The target is a JmjC domain-containing protein from Bdelloidea.

Target sequence: MSVAKCFTDFHIDMGGSSVWYHLLKGKKVFWLIPPTESHLRLYEEWILSGRQNECFFADLCSSNDCQMIILEPGWTFFLPSGWIHGVYTMEDSLVFGGNFLHSFKIPMQIQVWTIERKVRVPDRFRYPYFIESMWYVIQRYVHCLTGITHIADDW

Starting minibinder: MFNEENALDDPETRELALKHNRLFLILFAKGSNSKDDLIESASEDFIVLDVKQIADGVFLFKLKKK

Predicted starting complex, target first:
């Protein structure tokens, strides 16, 4: 449940996870910035600066690079890996959703994980078992490309 | 440019999306795919209510389940 007139500042979801949001009640505004190399560099610098309370991340980007979506009851929004976003809750809201890692998003997920390490995100806010998940997916890619399953089941 | 697979091309993500009557998806024109190819693909299962280009080769789709 989200409280009205609350802003969640710009962030990338943990581990570059993809997310879906379904709004059951209320109204939410999403501000979206695509995870280009330049935007990810700006994001890292913005966090390291420690001046988030003084500088709105979208103001560091071109106005054409920030997209707004208004989510209303009954609507679902799928946000891809790595997208930088801020969320304004216009009315008391009830949302349902989930974060997930995706095998086709490995480069972006690793890039986000690396940024999180550089900016020293506490472990409790990082995607659990991220490294293990990435090795499992790499094993699956090796199997699919070679047609050989020679990696131990316990990896 | 993003090197990402579209949500509708992944069977698990497509199945999850199909559980929803009204949704926004971000889809990517990659390789030889065009905006019209993306609309055709989405139209197999959804009514396309609106499409907006939000970055080079990146489109925001407003969809309703058929």

Every structure and every change in binding described here is a computed prediction, not a measurement.

The first variant is I54N, in the binder's second strand, where the isoleucine rests against the target's Q67 and W83. With this replacement, predicted binding gets much worse, and the starting design remains the parent. The model cannot place the variant on the target with any confidence. Asparagine is similar in size to isoleucine but polar, so it probably makes a poor cover for the tryptophan ring.

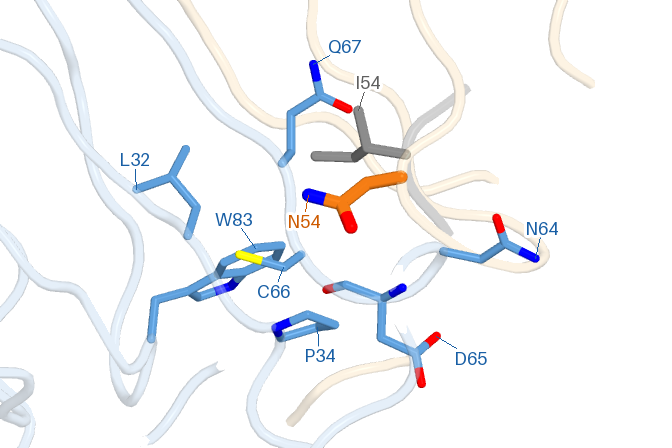
The binder's I54N near the target's Q67 and W83, with the old side chain in gray, the new one in orange and target residues in blue. In every panel, a dashed line is a polar contact in that particular model; the text counts only contacts that most of the models share.

Next come L16I, I26K, K52E and L60R together. In the parent, L16 in the helix touches the target's W20 and F78, while I26 in the first strand meets F77, P80 and W83. K52 hydrogen-bonds to the target's Q67, and L60 in the third strand lies against I69. Introduced into this binder, the set is a predicted setback and is dropped. The binder docks differently: I16 grazes the target's H22, K26 and E52 have no lasting partners, and R60 reaches the target's W75 and the backbone of I70. Putting charges on hydrophobic surface is a plausible cause, though no single replacement can be blamed.

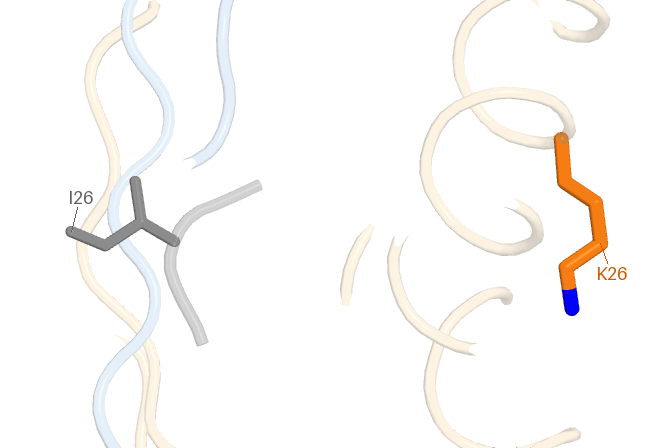
The binder's I26K with parent and variant overlaid, and no target residue near enough to draw.

Another variant combines F2M, T13S, F24M and L25Q. The binder's F2 lies on the target's P34, P35 and T36, T13 and L25 both touch F78, and F24 spreads over I69, L71, W75 and F77 while pairing its backbone with T76 and F78. This variant's affinity is estimated to be lower than the parent's, so it is set aside. In its altered pose, M24 sits by the target's W20, F78 and F100 without the backbone pairing, Q25 loses touch, and M2 and S13 only brush the surface. Weakening the hydrophobic first strand may be what lets it slip.

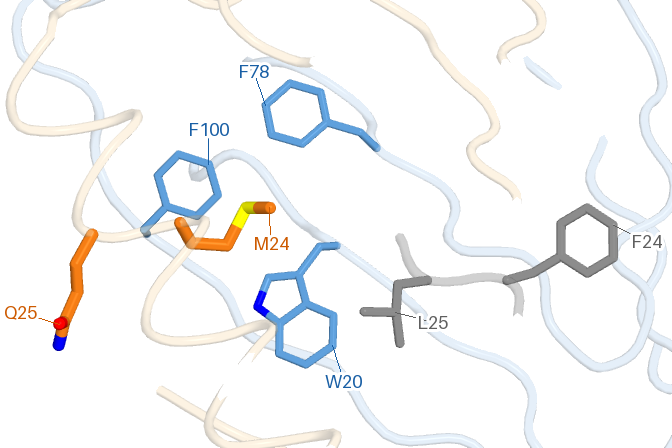
The binder's F24M and L25Q, overlaid on the parent, with the target's W20, F78 and F100.

F28K replaces a first-strand ring that leans on the target's P80 and W83. Here, predicted binding stays about where it was, and the parent is kept. K28 finds no steady partner, and the binder also loses the contacts of E5 with the target's F104 and K105 and of L16 with W20. Evidently the phenylalanine is dispensable, although the contacts do not explain why these losses cost so little.

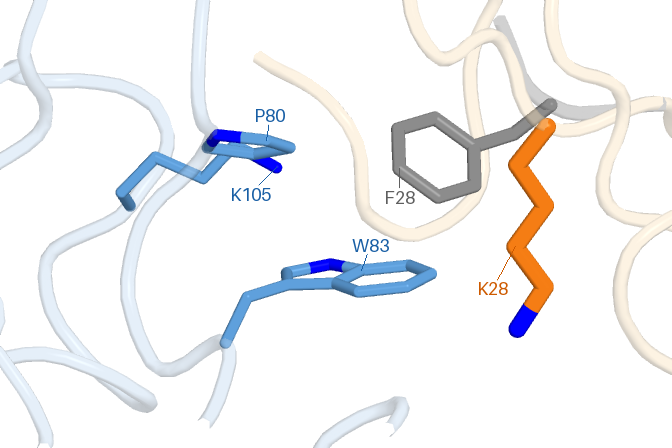
The binder's F28K beside the target's P80, W83 and K105.

D10E, I26K, I54F and L60I arrive as a group. The binder's D10, in a loop, hydrogen-bonds to the target's H102, and the other three cover the patch formed by Q67, I69, F77, P80 and W83. The combination is a setback for modelled binding and is not kept. The pose shifts, leaving E10 and K26 unengaged. F54 moves to the target's I69 and bonds through its backbone to Q67, while I60 meets W75 and F77. I26K has now appeared in two rearranged variants, which makes it a suspect without isolating it.

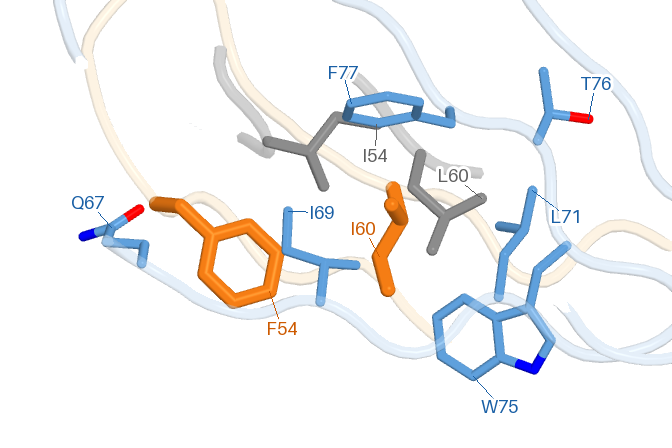
The binder's L60I and I54F, overlaid on the parent, with the target's Q67, I69, W75 and F77.

I54Y changes only the isoleucine that touches the target's Q67 and W83. The variant's estimated affinity is close to the parent's, and the isoleucine stays. Y54 keeps both neighbors, extends to the target's L32, P34, D65 and C66, and hydrogen-bonds to the L32 backbone. The binder's strands gain other contacts too, but E5 and D10 lose some, perhaps offsetting the gain. Compared with asparagine, the result suggests that this position accepts a polar tip as long as it comes with enough hydrophobic surface.

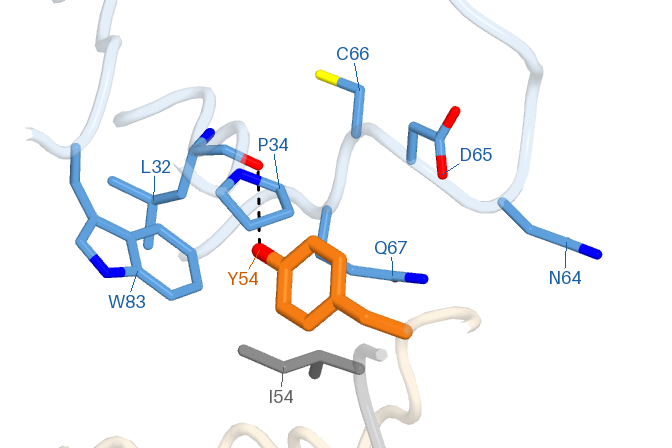
The binder's I54Y among the target's L32, P34, Q67 and W83.

The following variant carries E5V, A17V, R22K and F24L. The binder's E5 touches the target's F104 and makes a backbone hydrogen bond to K105, and A17 in the helix faces F78. R22 contacts the target's G74 and W75, and both R22 and F24 pair backbones with the target strand that includes T76. When it comes to this set, predicted binding gets better, and the variant becomes the parent. V5 and V17 meet the same phenylalanines as their predecessors, and the binder's L16 gains the target's F100. K22 and L24 preserve the strand pairing, though hydrogen bonds to the target's G74 and K105 and contacts with I69 and L71 disappear. The valines may suit their aromatic neighbors better, but this variant cannot separate the effects.

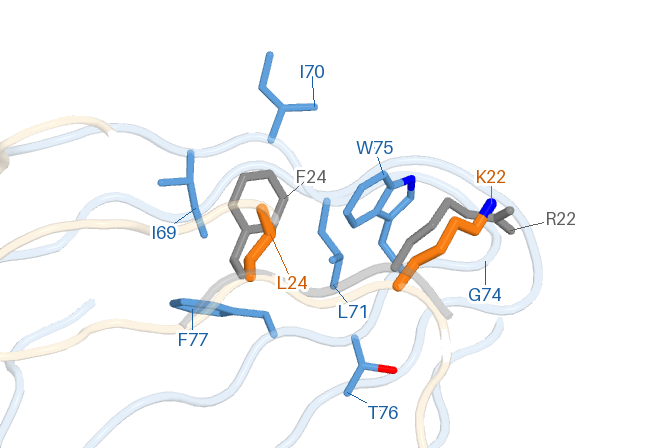
The binder's F24L and R22K along the target's G74, W75, T76 and F77.

V5M and L24Y revisit two of those positions, where the valine touches the target's F104 and the leucine touches W75 and F77. The pair is predicted to be a neutral change and is not adopted. M5 still meets F104, while Y24 holds the backbone pairing and reaches the target's I69 and L71. Touching more residues does not necessarily improve a design.

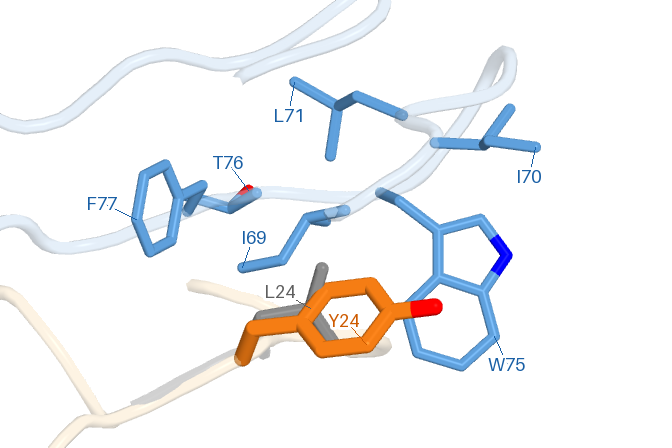
The binder's L24Y with the target's I69, L71, W75 and F77.

H20Y alters the loop between the binder's helix and first strand. The histidine nestles against the target's W20, T76 and F78 and hydrogen-bonds to T76. The variant's affinity is estimated to be far below the parent's, so H20 stays. No reliable docked structure emerges. Tyrosine is also aromatic, but it is longer and lacks the ring nitrogens, so it probably cannot fit this niche and make the same bond.

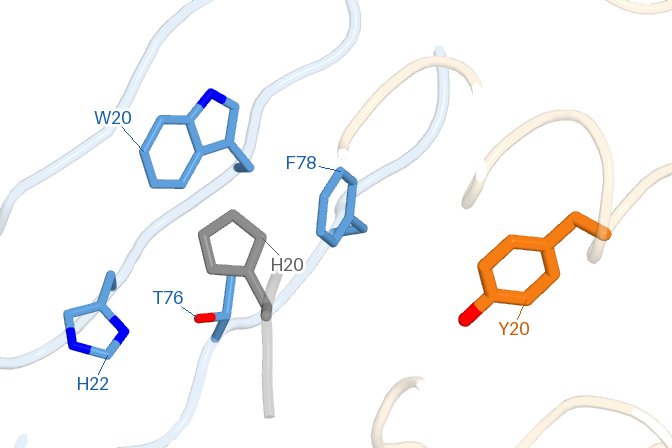
The binder's H20Y, overlaid on the parent's pose, with the target's W20, H22, T76 and F78.

K22R and L24F restore the starting residues where the binder's first strand runs along the target's G74, W75 and F77. With both restored, computed binding stays about level, and the parent keeps K22 and L24. The backbone pairing holds, R22 touches the target's W75, and F24 regains I69 and L71. Since undoing these replacements makes little difference, the earlier gain more likely came from E5V, A17V or both.

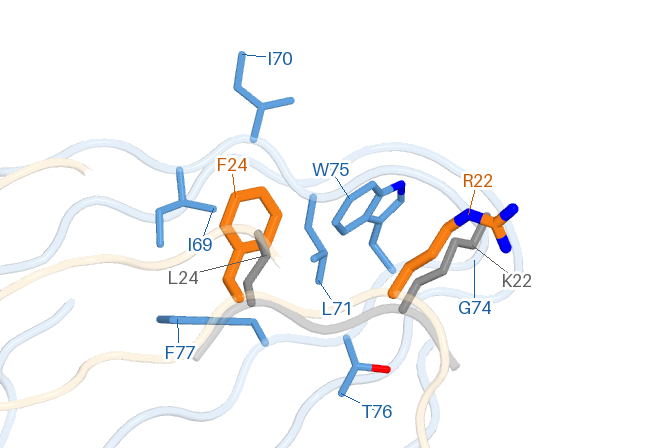
The binder's L24F and K22R with the target's I69, L71, W75 and F77.

Now L25H is paired with K52A. The binder's L25 rests on the target's F78, whereas K52 only skims Q67 and M68 in this parent. Together they are a large predicted setback and are discarded. The model finds no convincing way to dock the variant. Because the lysine had so little contact, the likelier cause is a more polar side chain facing F78, though neither replacement is tested alone.

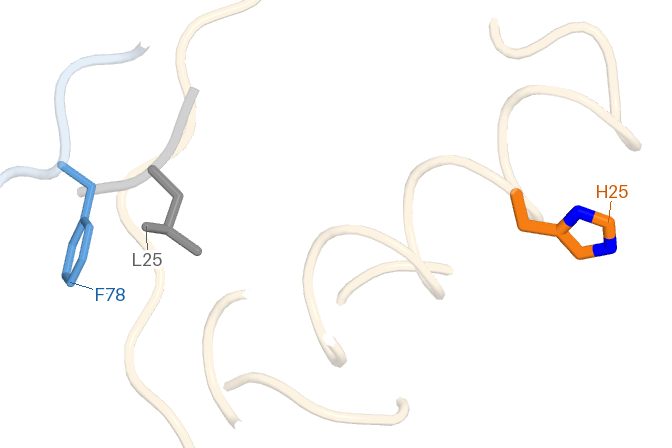
The binder's L25H, overlaid on the parent's pose, beside the target's F78.

L24Y returns, this time with L49Y in the second strand. Both leucines touch the target's W75, and L24 also touches F77. Estimated affinity is similar to the parent's, and neither replacement is carried forward. Y24 again extends to the target's I69 and L71, while Y49 makes no persistent contact. Position 24 appears comfortable with leucine or an aromatic ring, and the L49 contact seems optional.

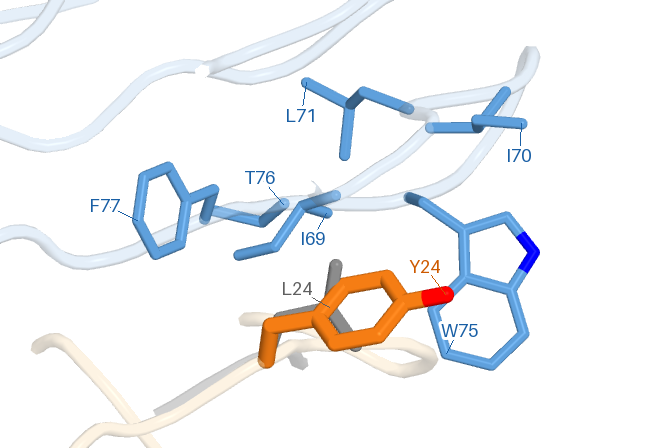
The binder's L24Y against the target's I69, L71, W75 and F77.

L23V shortens a first-strand side chain that touches the target's T76 and F78. With this replacement alone, predicted binding gets better, making this the new parent. V23 keeps only the F78 contact, so added contact does not explain the gain. Valine branches close to the backbone and favors strand conformations, so it may steady the pairing strand while remaining hydrophobic.

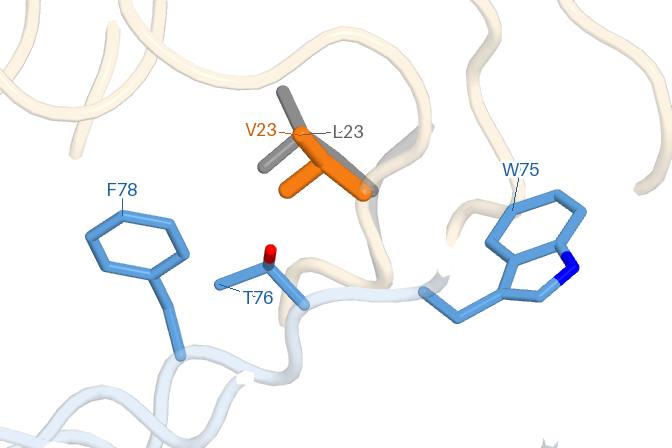
The binder's L23V near the target's W75, T76 and F78.

T13S removes a methyl group from a helix residue that, in this parent, hydrogen-bonds to the target's H102. It is a neutral change for predicted binding, and the threonine is retained. S13 makes the same hydrogen bond, which suggests that the methyl contributes little.

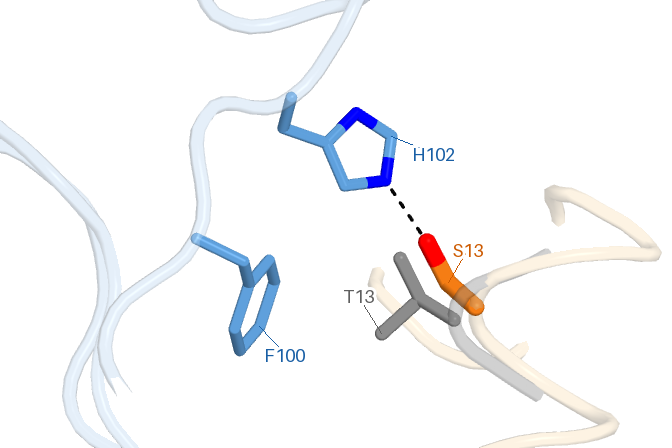
The binder's T13S beside the target's F100 and H102.

I26K, I54V, K62T and L63E touch all of the binder's strands. I26 meets the target's F77, P80 and W83, and I54 meets Q67 and W83. In the third strand, K62 lies against the target's W75, which L63 just grazes. This variant's affinity is estimated to be much lower than the parent's, and it is dropped. The binder settles in a different pose, with K26 again unengaged and V54 on the target's I69, its backbone bonded to Q67. T62 touches the target's W75 and bonds to the G74 backbone, and E63 makes only glancing contact. Losing both isoleucine contacts with W83 may be the problem, though the replacements cannot be judged separately.

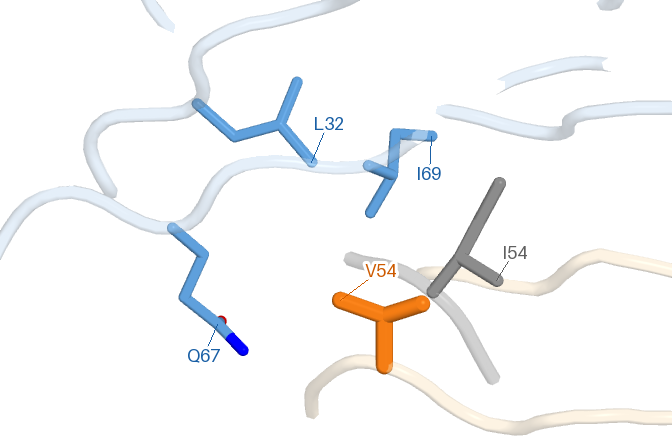
The binder's I54V, overlaid on the parent, with the target's L32, Q67 and I69.

V23Q replaces the binder's valine facing the target's F78. Here, modelled binding gets much worse, so the valine stays. The variant has no dependable pose on the target. With leucine workable and valine preferred, the likely trouble is glutamine's polar amide at a site suited to a compact hydrophobic group.

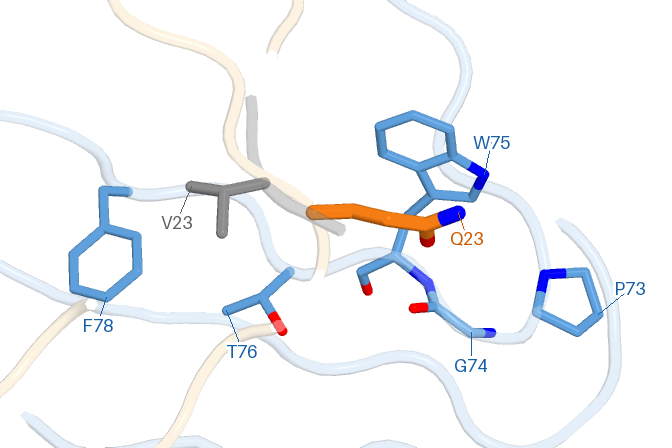
The binder's V23Q, overlaid on the parent's pose, with the target's W75, T76 and F78.

F2L and D10N change the binder's N-terminal loop. F2 has no regular partner in this parent, while D10 hydrogen-bonds to the target's H102 and touches F104. The pair is predicted to be neutral and is left behind. L2 stays free, N10 keeps only the F104 contact, and the binder's T13 touches H102 without bonding to it. The hydrogen bonds to that histidine therefore seem to matter little.

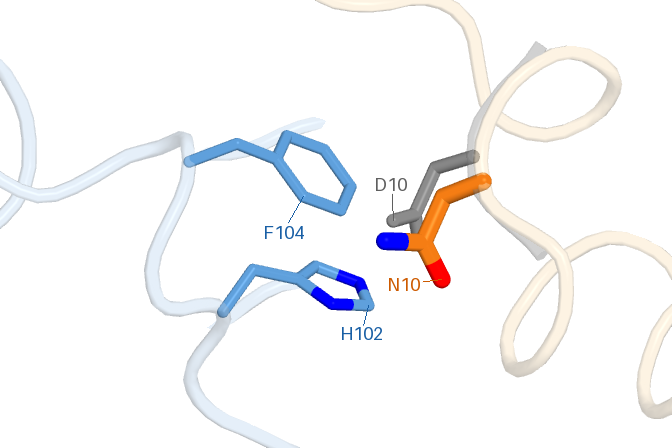
The binder's D10N with the target's H102 and F104.

M1G comes with F28Y. The binder's M1 lightly brushes the target's P35, T36 and M108, and F28 leans on P80 and W83. The variant's affinity is estimated to be higher than the parent's, and both replacements are kept. G1 has no stable contact, while Y28 trades the phenylalanine's packing for a hydrogen bond to W83. That bond is an appealing explanation at a position that also tolerates lysine, but removing the methionine could contribute as well.

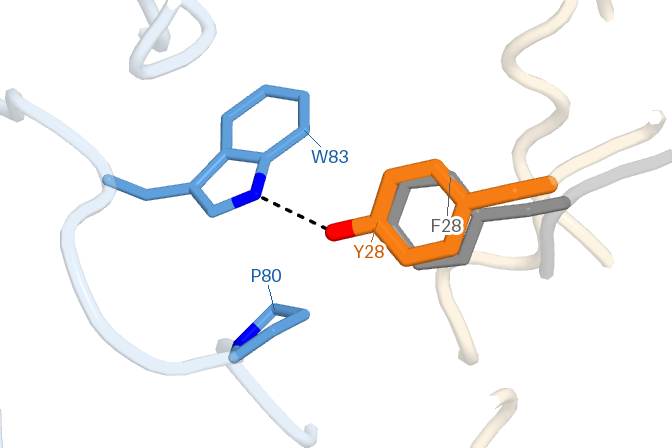
The binder's F28Y beside the target's P80 and W83.

This last variant is the best design overall. It carries M1G, E5V, A17V, R22K, L23V, F24L and F28Y, has a confidently modelled interface, and is predicted to bind far better than the starting design.

Final sequence: GFNEVNALDDPETRELVLKHNKVLLILYAKGSNSKDDLIESASEDFIVLDVKQIADGVFLFKLKKK

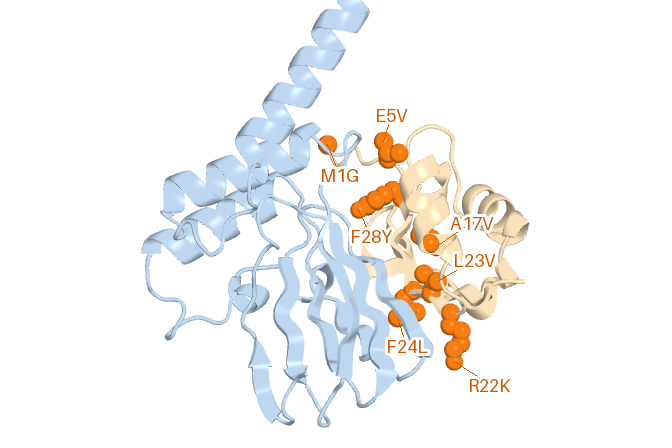
The final complex, with the target in pale blue, the binder in pale orange and side chains that differ from the start as orange spheres.

For this target, the predictions favor a binder strand that pairs, through positions 22 and 24, with the backbone of the target's T76 and F78. Lysine or arginine serves at binder position 22, and leucine, phenylalanine or tyrosine at 24. Around the target's F78, they favor hydrophobic side chains at 16, 17, 23 and 25, with the clearest evidence for valine at 23, plus histidine at 20 to bond with the target's T76. The patch spanning the target's I69, F77, P80 and W83 is covered by the binder's I26, I54, V58 and L60, with tyrosine also acceptable at 54. At the edges, the favored design has valine at 5 against the target's F104 and tyrosine at 28 bonded to W83, while positions 2, 10, 13 and 49 look more forgiving.

The clearest things to avoid are asparagine at binder position 54, glutamine at 23 and tyrosine at 20, each predicted to be very costly on its own. Lysine at 26 and polar residues at 25 also look unfavorable, although they appear only alongside other replacements.